Biochemist: A tryptophan with leucines for neighbours marks this site on our target, an AbfB domain-containing protein from Actinomycetes.

The target sequence: MAAEIDSSHIIDEASEHPLISVSQDAMWQLVPGLASSAGVSFRSVNHPDRYLRHTNYVLTPAANDGSSTFAADATFHRVAGLADPTWTSFRSHNFPDRHIRHADYVLRIDPISTASPAVDRQDATFRTGY

The starting minibinder: RNKQVMEGLRGRLLIIQDEEGLFAREAKTKEEDEILNRAIELLKTRPASEVKKIYKQMLEEDAAQ

Predicted complex (target, then binder):
């Protein structure tokens, strides 16, 4: 039994039930892109067979079926953030005019460029923390 | 080692998955960031689909203020 508690990260690291036991945790791992090692894919920590892929321009978690279409749909390229170049935007591998943005309670890929309105560029600009 | 949190330019994003798909929402204000903390706490003990509904309701109630 843990009689004394230090920082929570030590307790999480030593847990008897690793990341799977926290299946409601909303964490994603950036891994080398399934279609191109120059890009990235987003792998679910709690469901490691799942990746974010676009379907009808909306990002959806789905199990990797091994197809080249899935791999392309799930691969994104880091670029300078469209609203702040010290941050990051994610350009779609197979729809290179589109970038990941949040809107309407989803992540999606939309046509956004440096010429787009500031709000759209802001919605597509991210920093991965940890 | 593989724990990552995505931040949007204006605030933290809550990104969760359930049977319906992926839910993503940026906390755009201090009040919404406090609501996000409540959602994270609920996720420790409740299913993602339930927390998603509660979180959306809290955001809607906040926006009506």
């Amino acid at each position: 039994m843990a009689a004394e508690i230090d920082s929570s990260h030590i307790i999480d690291e030593a847990s008897e039930h690793p990341l799977i036991s926290v299946s409601q945790d909303a964490m994603w791992q950036l891994v080398p892109g399934l279609a191109s090692s120059a890009g990235v894919s987003f792998r679910s920590v709690n469901h490691p067979d799942r990746y974010l892929r676009h379907t009808n321009y909306v990002l959806t978690p789905a199990a990797n079926d091994g197809s080249s279409t899935f791999a392309a749909d799930a691969t994104f390229h880091r670029v300078a953030g469209l609203a702040d170049p010290t941050w990051t935007s994610f350009r779609s591998h197979n729809f290179p005019d589109r970038h990941i943005r949040h809107a309407d309670y989803v992540l999606r890929i939309d046509p956004i460029s440096t010429a787009s309105p500031a709000v759209d560029r802001q919605d597509a600009t991210f920093r991965t923390g940890y | 080692r593989n724990k990552q949190v995505m931040e949007g330019l204006r605030g933290r994003l809550l990104i969760i998955q359930d049977e319906e798909g992926l839910f993503a929402r940026e906390a755009k204000t201090k009040e919404e960031d406090e609501i996000l903390n409540r959602a994270i706490e609920l996720l420790k003990t409740r299913p993602a689909s339930e927390v998603k509904k509660i979180y959306k309701q809290m955001l809607e109630e906040d926006a009506a203020q």

Structural biologist: Every structure and outcome here is predicted, with no binding measurements involved. Swaps are in the binder, and the residues they touch are the target's. Each design builds on the best so far, the parent sequence.

Biochemist: Binder Asn2 rests against target Gln29, while helical Leu42 has no lasting contact. Is p.Asn2Ala with p.Leu42Asp harmful or helpful?

Structural biologist: Harmful, the prediction suggests. No reliable pose emerges, so contacts cannot explain it.

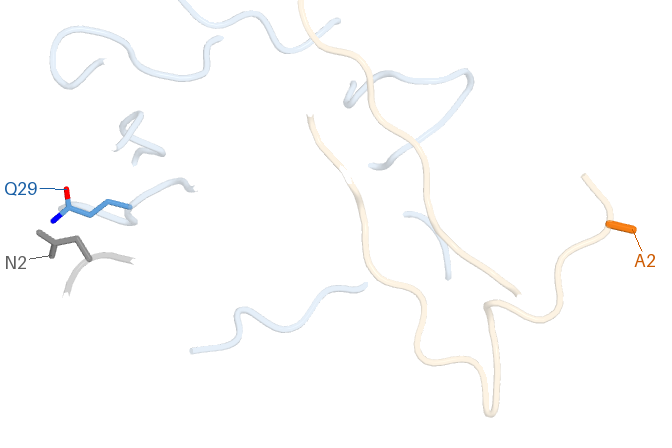
p.Asn2Ala overlaid on the parent's pose, with the old side chain gray, the new orange and target Gln29 blue. The close-ups each come from a single predicted structure, whose polar contacts are dashed; the text counts only contacts that most of the models share.

Biochemist: Loop residue Leu9 touches Trp87 and Gln122 and bonds backbone to backbone with Thr125. In strand three, Leu22 meets target Trp28, Leu52, Leu59, Pro61 and Leu107. Do p.Leu9Met and p.Leu22Thr impair binding?

Structural biologist: No, predicted binding improves greatly, and both are kept. The pose shifts, Met9 also reaches Ala83 and Asp84, and Thr22 hydrogen-bonds to the backbone of target Leu59 and Leu107. Methionine's reach and threonine's hydroxyl may both contribute.

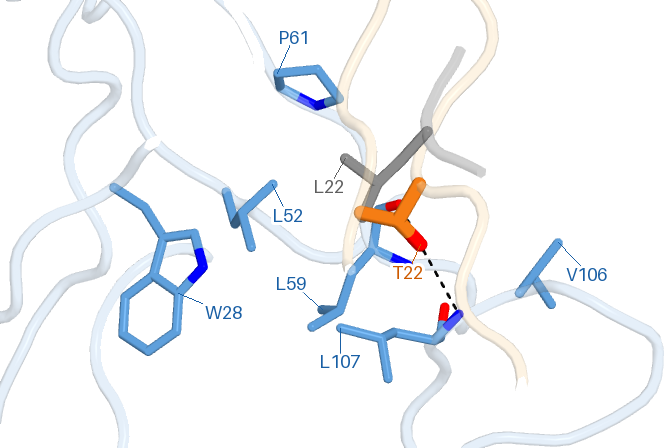
p.Leu22Thr among target Trp28, Leu52, Leu59 and Leu107.

Biochemist: In strand one, Lys3 hydrogen-bonds with the backbone of Trp28 and Thr128. Does p.Lys3Tyr weaken binding?

Structural biologist: No, it strengthens modelled binding and carries forward. Tyr3 only grazes Met27, so the benefit may come from another pose shift, which pairs binder Arg1 with Asp25 and binder Gln4 with Met27's backbone.

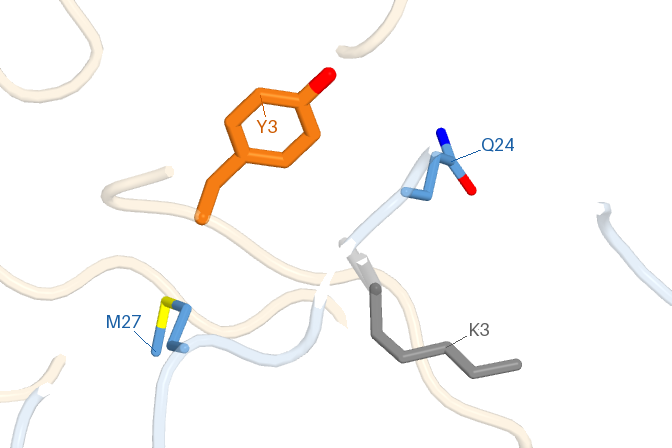
p.Lys3Tyr near target Gln24 and Met27, with the old binder overlaid on the new pose.

Biochemist: Arg1 has that salt bridge, Met9 lies against Ala83, Asp84 and Trp87, and Ala63 has no steady partner. Do p.Arg1Met, p.Met9Pro and p.Ala63Glu undermine what the parent sequence does well?

Structural biologist: Yes, severely, by prediction. Met1 touches Asp25 without pairing charges, and Pro9 misses Ala83 and Asp84. Either loss could matter.

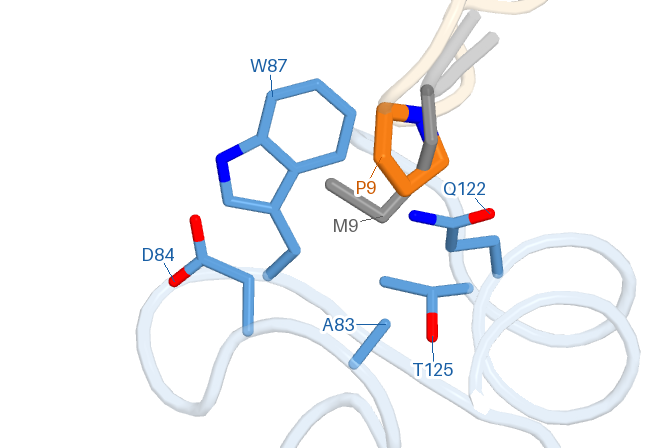
p.Met9Pro beside target Ala83, Asp84 and Trp87.

Biochemist: Asn2 now brushes Met27 and Asn46, and helical Glu60 skims Tyr105. Verdict on p.Asn2Gln with p.Glu60Met?

Structural biologist: Neutral, as computed. Binder Arg1 loses its salt bridge, but both new residues remain peripheral, probably why little changes.

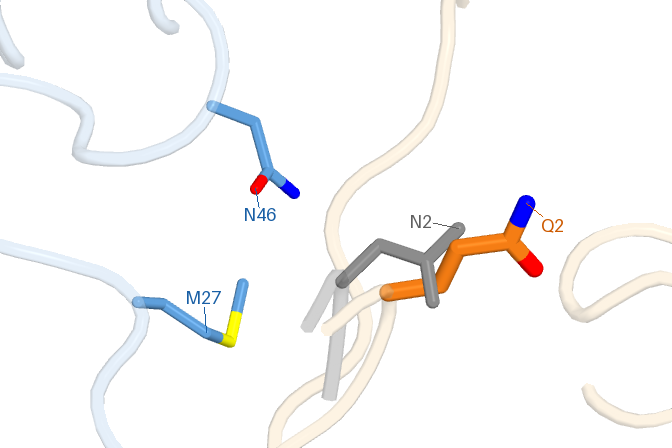
p.Asn2Gln near target Met27 and Asn46.

Biochemist: Lys56, in helix two, leans on Tyr105. Is p.Lys56Arg harmful or helpful?

Structural biologist: Neither, in the prediction, so the parent sequence stays. Arg56 keeps the contact; presumably either long side chain can lie against the ring.

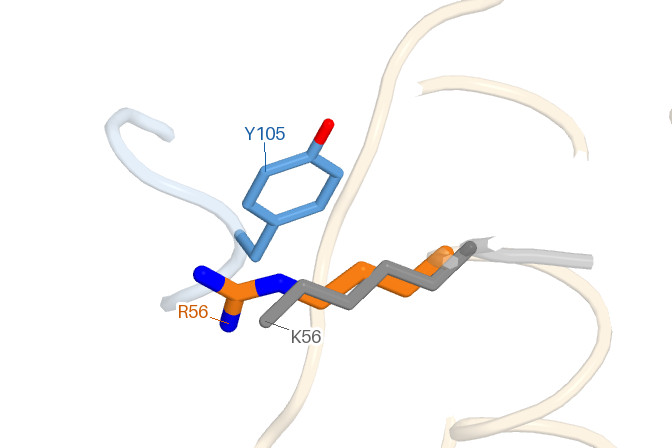
p.Lys56Arg beside target Tyr105.

Biochemist: Gln4 bonds to Met27's backbone, Met9 reaches Ala83 and Asp84, and Leu13, in strand two, contacts His102 and Phe126. Do p.Gln4Leu, p.Met9Pro and p.Leu13Ile impair binding?

Structural biologist: No; predicted binding is left intact, though none is adopted. Ile13 keeps both partners, Leu4 meets Ile10, Met27 and Trp28, and binder Arg1 gains Asp6 and His9. Those additions may offset proline's shorter reach.

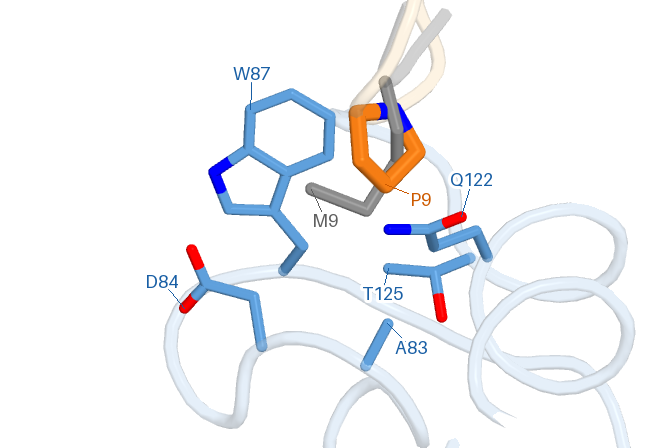
p.Met9Pro with target Trp87, Gln122 and Thr125.

Biochemist: Arg25, in strand three, and Lys56 both touch Tyr105, while helical Asp62 has no regular partner. Do p.Arg25His, p.Lys56Arg and p.Asp62Leu weaken binding?

Structural biologist: No, they are predicted to strengthen it, and all three enter the parent sequence. Their contacts are unchanged, leaving the gain unexplained. Arg56 alone is neutral, which suggests His25, Leu62 or the combination.

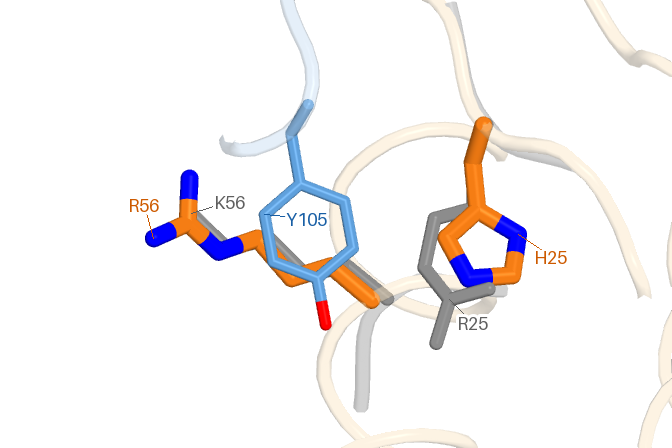
p.Arg25His and p.Lys56Arg beside target Tyr105.

Biochemist: Gln4 touches Ala26 and Met27, Leu13 meets His102 and Phe126, and its strand neighbour Ile15 contacts Met27 and Trp28. Do p.Gln4Ser, p.Leu13Asn and p.Ile15Leu undermine that fit?

Structural biologist: Yes, the computed setback is large. Ser4 keeps only Met27, Asn13 loses Phe126, and Leu15 merely brushes Met27 and Leu107. Thinner hydrophobic packing is a likely cause.

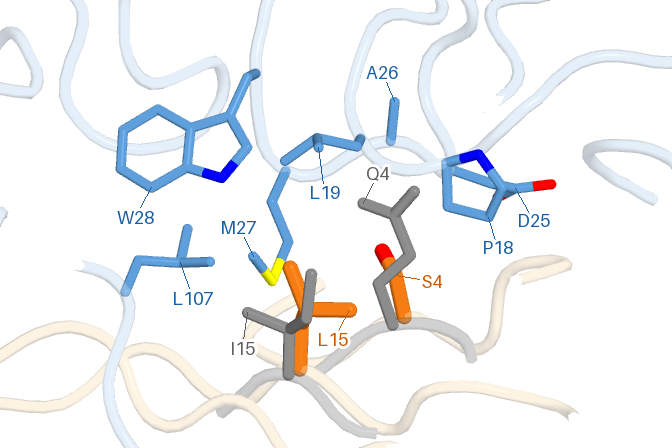
p.Gln4Ser and p.Ile15Leu near target Ala26, Met27, Trp28 and Leu107.

Biochemist: Glu26, in strand three, rests on His102, near the target's similarly charged Asp123. Verdict on p.Glu26Gln?

Structural biologist: Detrimental, as modelled. Gln26 keeps His102 and removes the like-charge pairing, but binder Thr22 loses its bonds to target Leu59 and Leu107. The strand may sit less well.

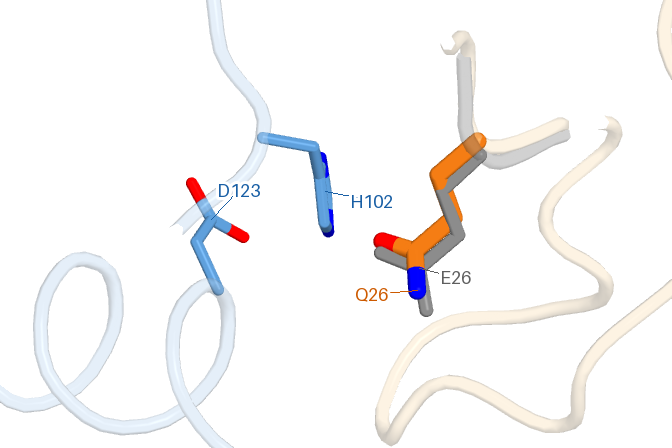
p.Glu26Gln beside target His102 and Asp123.

Biochemist: Ile15 sits against Met27 and Trp28. Is p.Ile15Tyr harmful or helpful?

Structural biologist: Very harmful, by prediction. Tyr15 touches Trp28 and Leu107, but binder Leu13 loses Phe126 and Thr22 its backbone bond with Leu107. The ring probably crowds this patch.

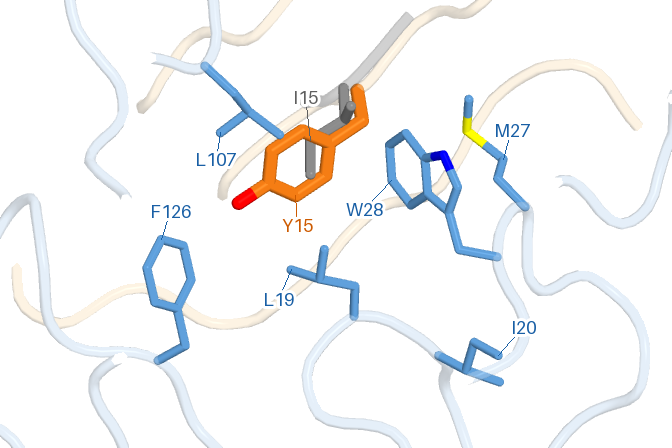
p.Ile15Tyr among target Met27, Trp28, Leu107 and Phe126.

Biochemist: Loop residue Arg10 salt-bridges to Asp123, Thr22 contacts Trp28 and Leu107, and the binder's own Leu59 grazes Tyr105. Do p.Arg10Asn, p.Thr22Ser and p.Leu59Phe impair binding?

Structural biologist: Yes, predicted binding is impaired. Asn10 trades the salt bridge for a hydrogen bond to Gln122, Ser22 keeps its hydrogen bonds but loses Trp28, and Phe59 remains marginal. The missing charge or methyl group could be responsible.

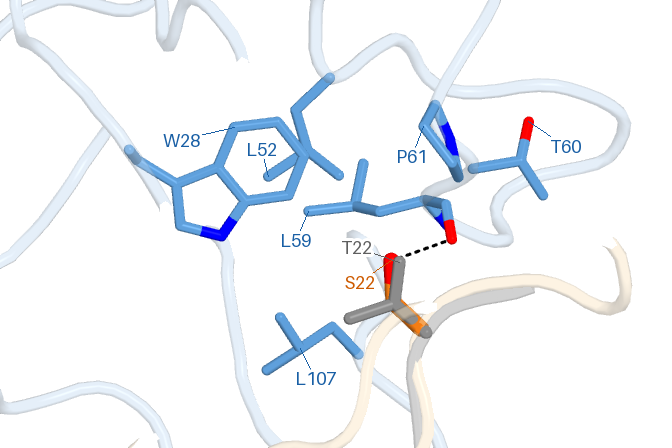
p.Thr22Ser among target Trp28, Leu59 and Leu107.

Biochemist: Met9 extends to Ala83 and Asp84, while Phe23, in strand three, and Arg56 lean on Tyr105. Do p.Met9Ser, p.Phe23Tyr and p.Arg56Met weaken binding?

Structural biologist: Yes, sharply, in the model. Ser9 adds hydrogen bonds but gives up Ala83 and Asp84. Tyr23 holds Tyr105, whereas Met56 lets go. Lost packing may outweigh the new bonds.

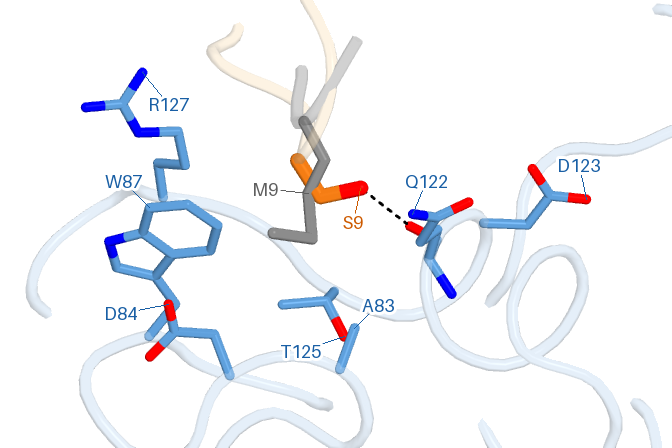
p.Met9Ser near target Trp87, Gln122 and Thr125.

Biochemist: With Met9 and Arg56 placed as before, and Asn2 skimming Met27 and Asn46, do p.Asn2Asp, p.Met9Leu and p.Arg56Ile undermine the parent sequence?

Structural biologist: Yes, they are expected to. Asp2 hydrogen-bonds to Asn46 and Ile56 retains Tyr105, but Leu9 falls short of Ala83 and Asp84, a possible cause.

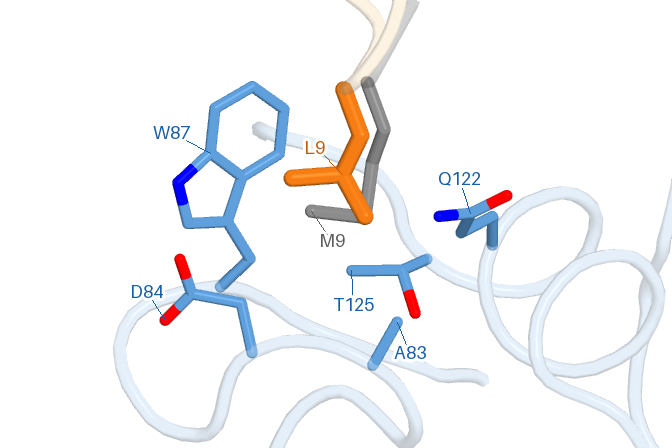
p.Met9Leu beside target Ala83, Asp84 and Trp87.

Biochemist: Glu7, in strand one, touches Trp87 and salt-bridges to Arg127. Verdict on p.Glu7Phe?

Structural biologist: Strongly detrimental, as predicted. Phe7 touches both and gains a backbone bond with Arg127, but the salt bridge goes, as do two hydrogen bonds at binder Thr22. The charge pair probably helps seat the binder.

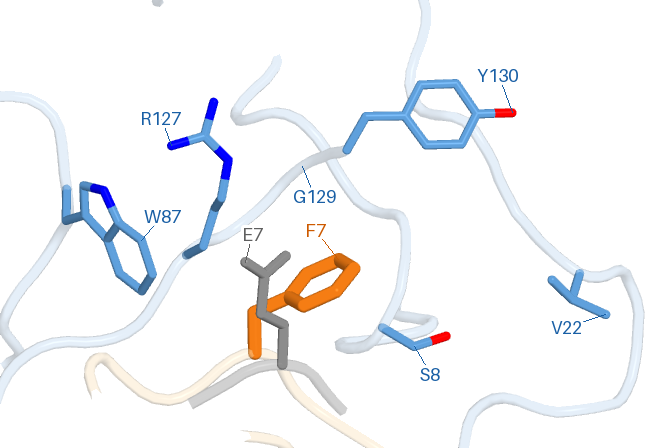
p.Glu7Phe beside target Trp87 and Arg127.

Biochemist: Tyr3 brushes Asp25 and Met27, Ile15 contacts Met27 and Trp28, and binder Leu59 skims Tyr105. Are p.Tyr3Glu, p.Ile15Leu and p.Leu59Met harmful or helpful?

Structural biologist: Very harmful, the model suggests. In a shifted pose, Glu3 grazes Gly129, Leu15 moves to Leu107, and Met59 stays peripheral. Binder Arg1 and Gln4 lose hydrogen bonds, so a displaced amino terminus may contribute.

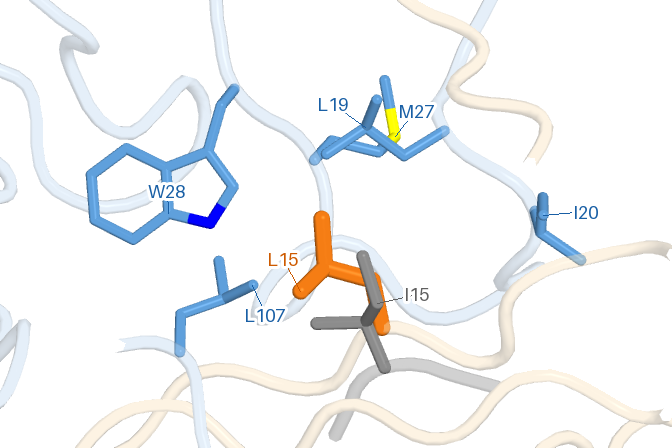
p.Ile15Leu among target Met27, Trp28 and Leu107.

Biochemist: Gln4 lies against Ala26 and Met27, bonding to the latter's backbone. Does p.Gln4Arg impair binding?

Structural biologist: No; computed binding is about the same. Arg4 keeps only the Met27 packing, suggesting the hydrogen bond is dispensable.

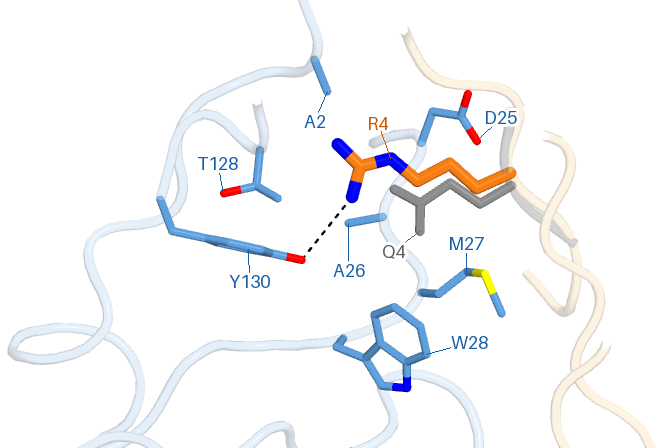
p.Gln4Arg near target Ala26 and Met27.

Biochemist: Met9 touches Ala83, Asp84 and Trp87, Arg56 meets Tyr105, and loop residue Thr29 has no consistent contact. Do p.Met9Leu, p.Thr29Ser and p.Arg56Lys weaken binding?

Structural biologist: Yes, by prediction they do. Lys56 retains Tyr105 and Ser29 stays unengaged, while Leu9 misses Asp84. Reach may matter again, though that swap is not isolated.

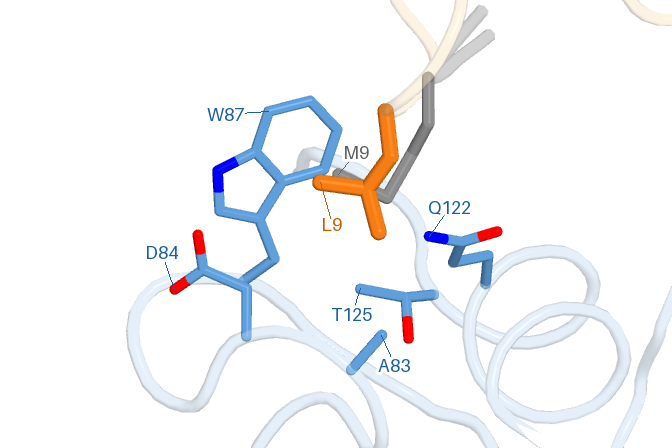
p.Met9Leu with target Ala83, Asp84, Trp87 and Gln122.

Biochemist: Gln4 rests on Ala26 and Met27, and Leu13 on His102 and Phe126. Do p.Gln4Phe and p.Leu13Asp undermine that arrangement?

Structural biologist: Yes, heavily, as modelled. The pose shifts, Phe4 meets Met27 and Trp28, and Asp13 hydrogen-bonds to His102 but leaves Phe126. Binder Ile15 and Thr22 both lose Trp28. A carboxylate probably suits this hydrophobic surface poorly.

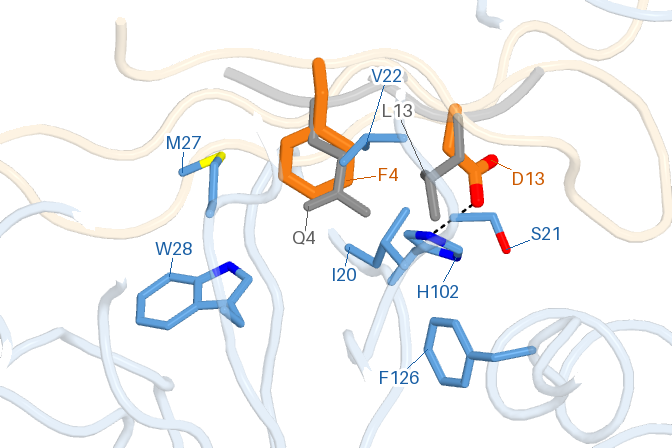
p.Gln4Phe and p.Leu13Asp near target Met27, Trp28, His102 and Phe126.

Biochemist: Which design comes out best?

Structural biologist: The one combining p.Lys3Tyr, p.Leu9Met, p.Leu22Thr, p.Arg25His, p.Lys56Arg and p.Asp62Leu. It is predicted to be far better than the start, with a confidently modelled interface.

Its sequence: RNYQVMEGMRGRLLIIQDEEGTFAHEAKTKEEDEILNRAIELLKTRPASEVKKIYRQMLEELAAQ

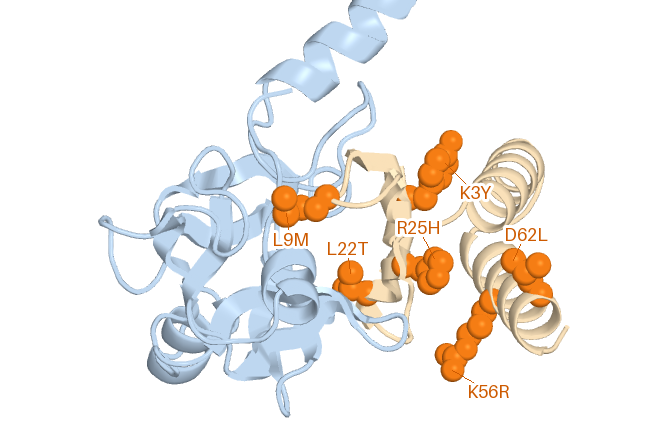
The final complex, with the target pale blue, the binder pale orange and side chains changed from the start as orange spheres.

Biochemist: So what does this target want from a binder?

Structural biologist: The predictions favor medium-sized hydrophobic side chains on strand two: leucine or perhaps isoleucine at 13 against target His102 and Phe126, and isoleucine at 15 against Met27 and Trp28. They favor threonine at 22, which combines packing with bonds to the target's backbone, and flexible methionine at 9, although those two arrive together and proline at 9 is tolerated in one combination.

Around that core, they favor glutamate at 7 facing Arg127, glutamate at 26 beside His102 and, less certainly, arginine at 10 facing Asp123. Binder Phe23, His25 and Arg56 gather around target Tyr105, whose backbone pairs with binder Ala24. Position 4 tolerates some variety.

Single swaps argue against tyrosine at 15, phenylalanine at 7 and glutamine at 26. Combined swaps also caution against polar residues at 13, leucine at 15, and serine or leucine at 9.